Q: The target is an HNH endonuclease signature motif containing protein from Bacteroides, possibly just one domain of it: MPVLILFCLKKFYRTAIIIFSKATLVQDGLRKDASGEYIHRDAYGKAEHPWGWEVDHIKPISEGGTNKLSNLRPLNIPANRGRNN

The starting binder is an antibody Fv, numbered sequentially along each chain: VH: DVQLQESGPSLVKPSQTLSLTCSVTGDSITSDQWSWIRKFPGNRLEYMGYVNVSGIAFYNPSLKSRISITRDTSKNQYYLDLNSVTTEDTATYYCANQLLGYWGQGTLVTVSA VL: DIVLTQSPATLSVTPGNSVSLSCRASQSVENFFHWYQQKSHESPRLLIKAASSLASGIPSRFSGSGSGTDFTLSINSVETEDFGMYFCQQYYQDLSTFGGGTKLEIK

Where do they meet?

A: On a surface of strands and loops, edged by a short helix. VH faces target Lys32, Glu37, Tyr38, Pro50, Trp51 and Pro78, while VL faces Gln27, Leu30, His40 and their neighbours. Every structure and binding outcome here is computed, not measured. Each mutant is built on and compared with the best design so far, the incumbent.

Q: The first mutant combines VH p.Gln33Tyr, p.Ser54Lys and p.Leu99Ile with VL p.Tyr92Asn. Gln33 and Leu99 contact target Tyr38 and Trp51, Ser54 hydrogen-bonds to Glu37, and Tyr92 engages His40 and Asp42. How well does it bind?

A: Probably less well than before. No reliable binding arrangement emerges, so the blame cannot be assigned to any one swap.

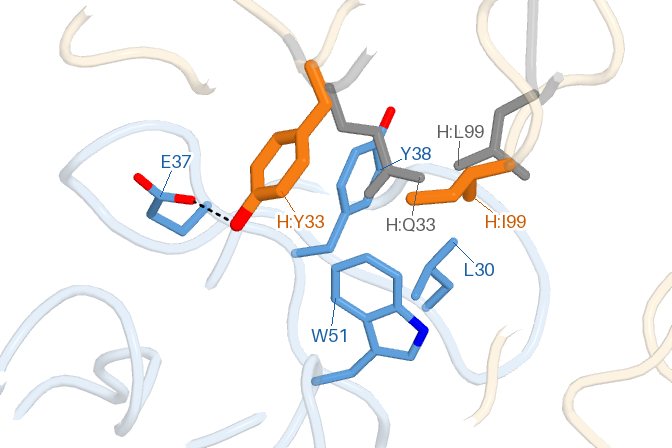
VH p.Gln33Tyr and p.Leu99Ile near target Leu30, Glu37, Tyr38 and Trp51, with old side chains gray, new ones orange and target residues blue. The close-ups each come from a single predicted structure, whose polar contacts are dashed; some don't hold up in repeat predictions, and the text doesn't count them.

Q: What happens with VL p.Ser53Thr, p.Gln93Gly, p.Asp94Pro and p.Leu95Ile? Only Asp94 has a steady contact, against target Pro50.

A: Predicted binding increases, making this the incumbent. Pro94 rests against target His49 and Pro50, while the other three stay out of contact. Proline may stiffen CDR-L3 and suit those rings better than a carboxylate, but its contribution is not isolated.

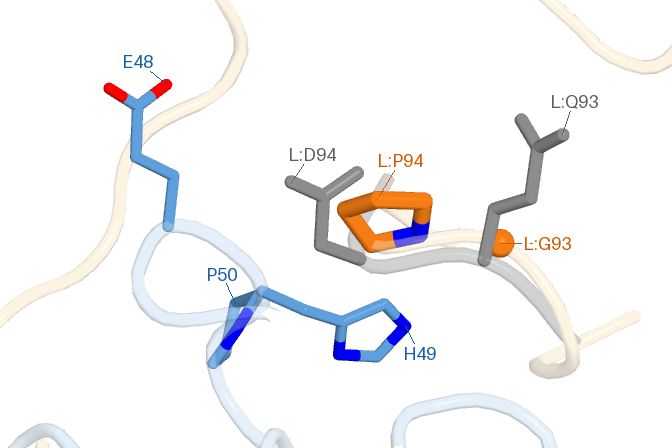
VL p.Asp94Pro and p.Gln93Gly beside target Glu48, His49 and Pro50.

Q: VH Asp32 lies against target Tyr38 and hydrogen-bonds to it. Does the binder attach better after p.Asp32Pro?

A: No, it is predicted to attach less well. Proline keeps the packing but cannot make that bond. Despite new contacts near the target helix, VH Tyr50 loses its bond to Trp51 and VH Asn52 lets go of Glu37, suggesting that the disturbance spreads.

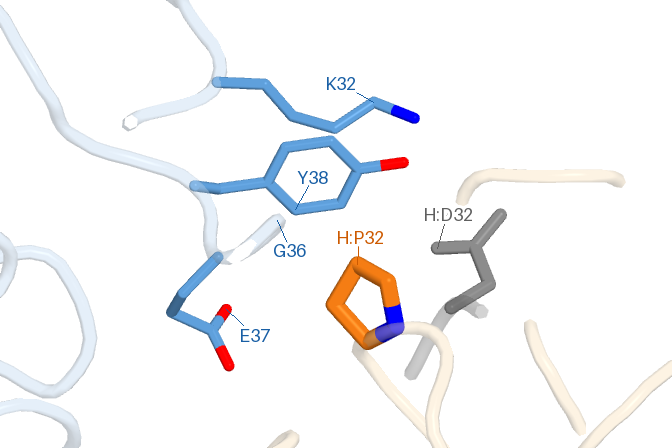
VH p.Asp32Pro with target Lys32, Gly36, Glu37 and Tyr38.

Q: VH Gln98, in CDR-H3, only grazes target Trp51. What is the impact of p.Gln98Thr?

A: Positive, the predictions say, and the swap is carried forward. Thr98 has no lasting contact with the target, so contacts do not explain the gain.

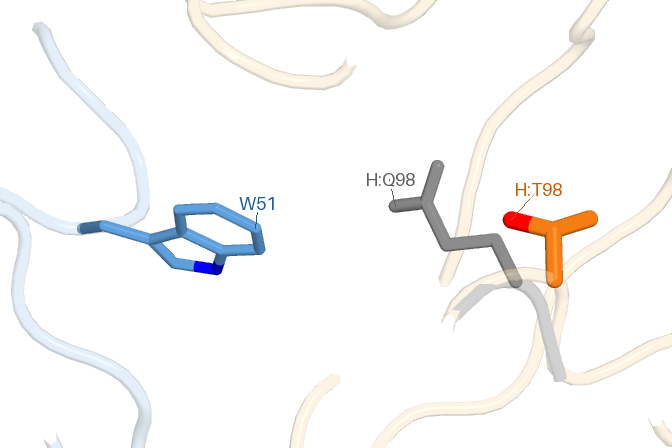
VH p.Gln98Thr near target Trp51.

Q: Take VH p.Ser31Trp, p.Tyr50Trp and p.Phe58Trp with VL p.Pro94Leu. Ser31 brushes target Lys32, Tyr50 hydrogen-bonds to Trp51, Phe58 spans Pro50 and Pro78, and Pro94 meets His49 and Pro50. How does this mutant bind?

A: Probably far less well. The binder shifts position. Leu94 reaches target Glu48 and Trp31 makes a backbone bond to Lys32, but Trp58 keeps only Pro78. The hydrogen bonds from VH to Trp51 disappear, as does the salt bridge from VH Asp32 to Lys32. The combined bulk may prevent the original fit.

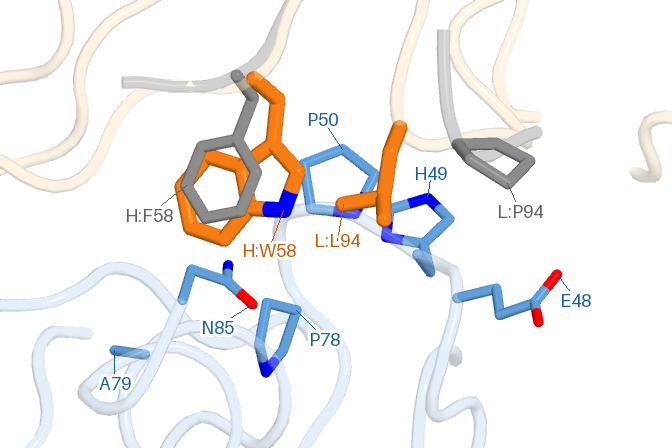
VL p.Pro94Leu and VH p.Phe58Trp near target Glu48, His49, Pro50, Pro78, Ala79 and Asn85, with the old binder overlaid on the new pose.

Q: What happens with VH p.Phe58Glu alone, replacing the ring that lies on target Pro50 and Pro78?

A: Predicted binding drops sharply, and the complex has no dependable pose. A charged carboxylate is presumably a poor partner for two nonpolar proline rings.

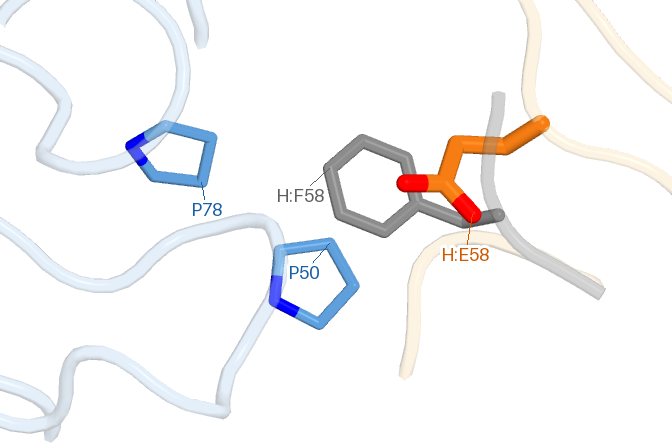
VH p.Phe58Glu beside target Pro50 and Pro78.

Q: Does VH p.Phe58Leu, facing the same two prolines, make the binder attach better?

A: No, it is expected to attach far less well. Leucine holds target Pro50 but misses Pro78. Being hydrophobic seems insufficient, and the reach and flat face of phenylalanine probably matter.

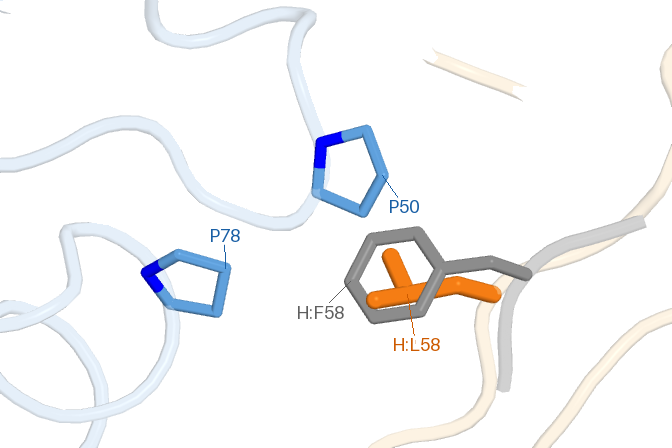
VH p.Phe58Leu with target Pro50 and Pro78.

Q: VH Ser54 hydrogen-bonds to target Glu37 through both side chain and backbone, and touches Ala79. What is the impact of p.Ser54Arg?

A: Negative, most likely. Arginine keeps the backbone bond and the Ala79 contact, and adds a bond to target Ser35. However, it loses the side-chain bond to Glu37 and brings positive charge near target Arg83, both plausible costs.

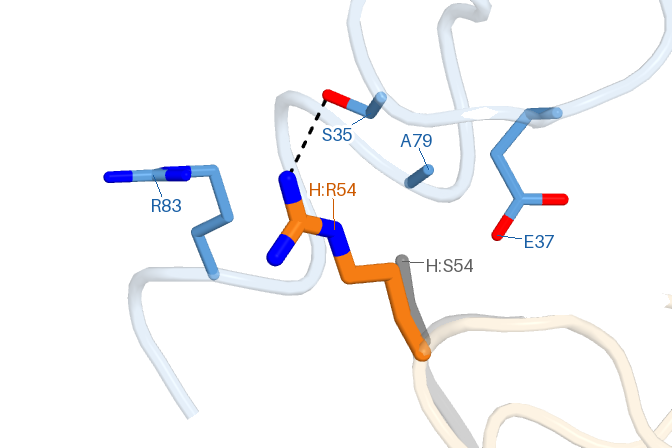
VH p.Ser54Arg among target Ser35, Glu37, Ala79 and Arg83.

Q: VL Glu30 pairs with target Arg41 in the starting design, but in the incumbent it merely sits near Asp42. How well does p.Glu30Ser bind?

A: Probably better than before, so it becomes the incumbent. Serine makes no steady contact. The likely benefit is relief from repulsion between two negative charges.

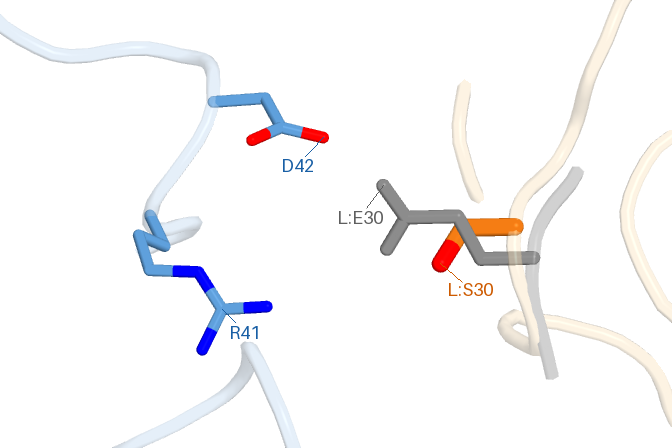
VL p.Glu30Ser near target Arg41 and Asp42.

Q: What happens with VL p.Phe32Asp, p.Ala50Gly, p.Tyr92Trp and p.Gly93Asp? Phe32 covers target Gly29, Leu30, His40 and Trp51, and Ala50 touches Gln27. Tyr92 hydrogen-bonds to His40, Asp42 and His49, which Gly93 skims.

A: Predicted binding decreases. Asp32 bonds to His40 but abandons the rest of its patch, Trp92 keeps only the bond to His49, and Gly50 and Asp93 make no steady contact. The hold on Gln27 also loosens. These losses probably outweigh small gains elsewhere, though no swap can be singled out.

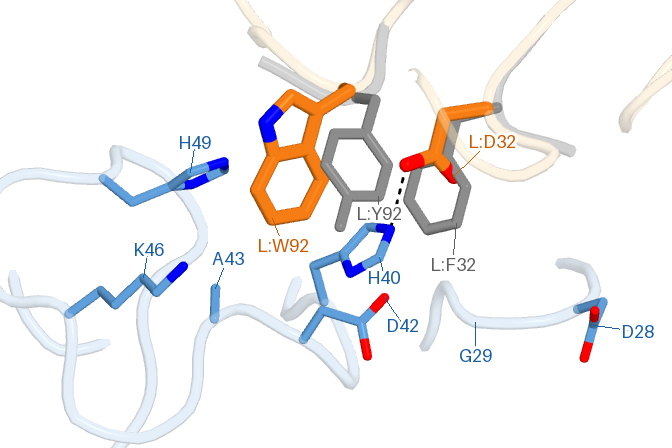
VL p.Tyr92Trp and p.Phe32Asp with target Asp28, Gly29, His40, Asp42, Ala43, Lys46 and His49.

Q: Does the binder attach better with VH p.Ser54Leu, replacing the serine that bonds to target Glu37?

A: No, it probably attaches less well. Leucine leans on target Ala79 but loses both the side-chain and backbone bonds to Glu37. Together with the arginine result, this suggests that the small hydroxyl is worth more than added bulk.

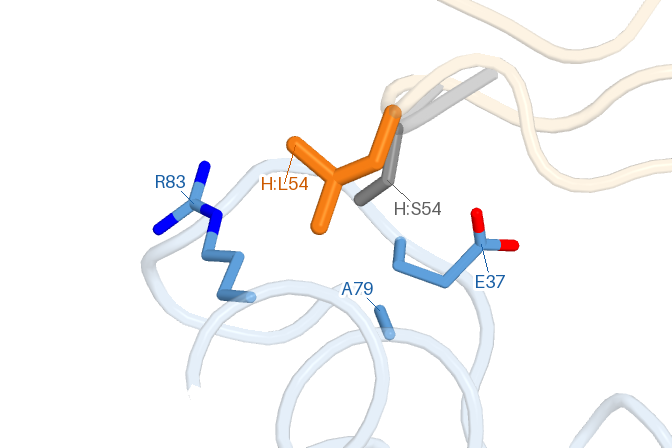
VH p.Ser54Leu beside target Glu37, Ala79 and Arg83.

Q: VL Tyr91 hydrogen-bonds to target Gln27 and presses against both it and Trp51. What is the impact of p.Tyr91Arg?

A: Strongly negative, according to the predictions. Arginine keeps Trp51 but loses Gln27. The backbone bonds from VL Asn31 to Gln27 and from VL Tyr92 to His40 go too, so the tyrosine may help seat both loops.

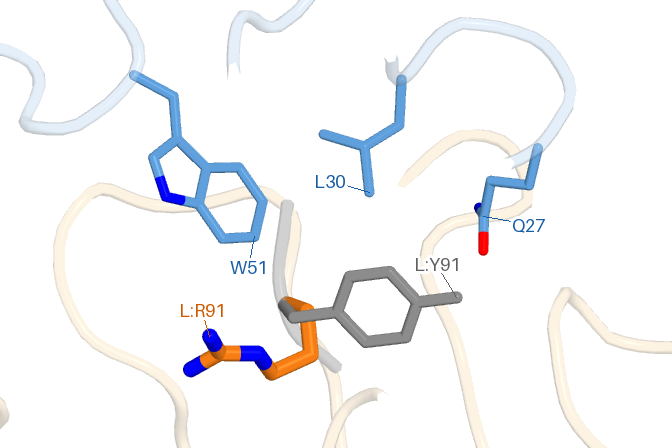
VL p.Tyr91Arg with target Gln27, Leu30 and Trp51.

Q: How well does the binder do after VL p.Phe32Ile alone, where the ring meets target Gly29, Leu30, His40 and Trp51?

A: Probably less well than before. Isoleucine only brushes those residues, along with Gln27 and Asp28. A shorter, branched side chain apparently cannot fill the space as the ring does.

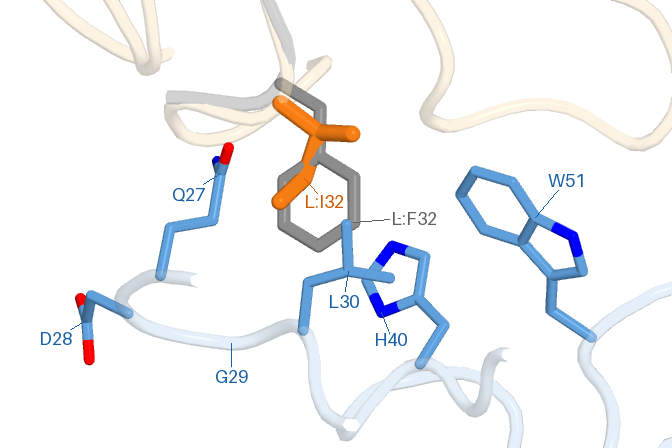
VL p.Phe32Ile among target Gln27, Asp28, Gly29, Leu30, His40 and Trp51.

Q: In the incumbent, VH Asp32 forms a salt bridge with target Lys32 as well as bonding to and resting on Tyr38. What happens with p.Asp32Glu?

A: Predicted binding stays about the same, and the incumbent remains. Glutamate preserves all those interactions, suggesting that the carboxylate matters more than its exact reach.

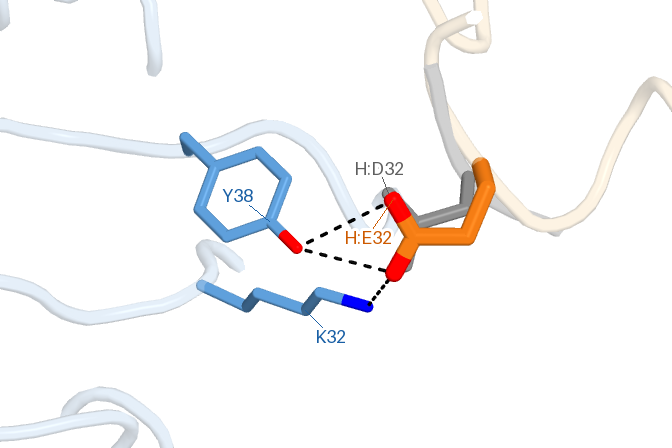
VH p.Asp32Glu with target Lys32 and Tyr38.

Q: Does VH p.Phe58Gln, at the ring spanning target Pro50 and Pro78, give better attachment?

A: No, the prediction is for weaker attachment. Like leucine, glutamine keeps only Pro50, which again points to the value of covering both prolines. The contacts do not explain why it costs less than leucine.

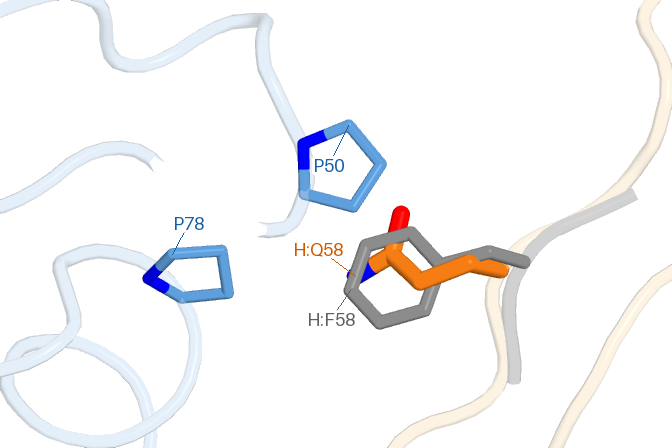
VH p.Phe58Gln beside target Pro50 and Pro78.

Q: Consider VH p.Asp32Thr and p.Asn52Gly with VL p.Tyr91Phe and p.Gly93Lys. Asp32 holds target Lys32 and Tyr38, Asn52 bonds to Glu37, Tyr91 bonds to Gln27, and Gly93 skims His49. What is the impact?

A: Strongly negative, most likely. Thr32 and Gly52 scarcely reach the target, Phe91 keeps its packing but lacks the hydroxyl for Gln27, and Lys93 finds no partner. Removing several polar anchors at once is the probable cause, with their separate shares unknown.

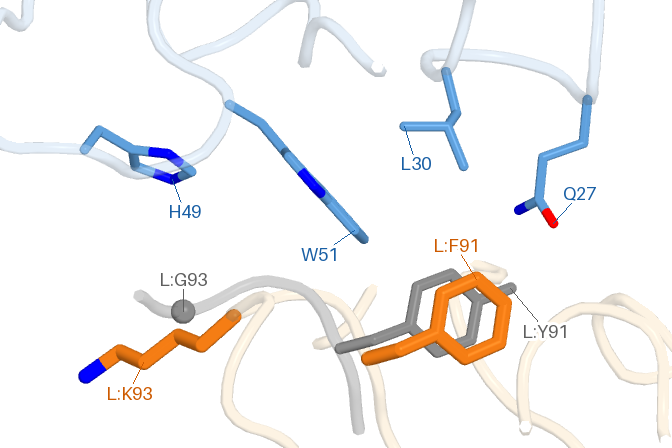
VL p.Tyr91Phe and p.Gly93Lys near target Gln27, Leu30, His49 and Trp51.

Q: Which design comes out best overall?

A: The one carrying VH p.Gln98Thr and VL p.Glu30Ser, p.Ser53Thr, p.Gln93Gly, p.Asp94Pro and p.Leu95Ile. It is predicted to bind far better than the start, with a confidently modelled interface: VH: DVQLQESGPSLVKPSQTLSLTCSVTGDSITSDQWSWIRKFPGNRLEYMGYVNVSGIAFYNPSLKSRISITRDTSKNQYYLDLNSVTTEDTATYYCANTLLGYWGQGTLVTVSA VL: DIVLTQSPATLSVTPGNSVSLSCRASQSVSNFFHWYQQKSHESPRLLIKAASTLASGIPSRFSGSGSGTDFTLSINSVETEDFGMYFCQQYYGPISTFGGGTKLEIK

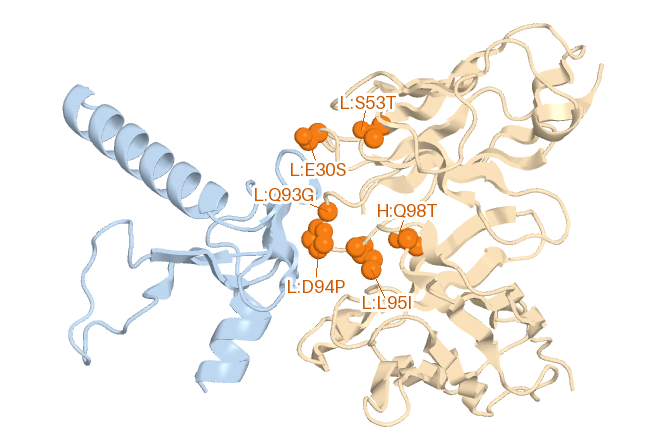
The whole final complex, with the target pale blue, the binder pale orange and side chains that differ from the start as orange spheres.

Q: What does this target want from a binder?

A: The predictions favor well-fitted aromatic rings: VH Phe58 across target Pro50 and Pro78, VL Phe32 over Gly29, Leu30, His40 and Trp51, and VL Tyr91 against Gln27 and Trp51. Around them, they favor an acidic side chain at VH 32 for Lys32 and Tyr38, and a small hydroxyl at VH 54 for Glu37.

The best model also keeps VH Gln33, Tyr50 and Leu99 at Trp51, VH Asn52 at Glu37, and VL Tyr92 at His40 and Asp42, though none is varied alone. It prefers threonine at VH 98 and neutral serine at VL 30, and VL Pro94 belongs to a favorable group of swaps.

The predictions argue against negative charge beside target Asp42, bulk at VH 54, proline at VH 32, several enlargements at once, and non-aromatic replacements for the central rings.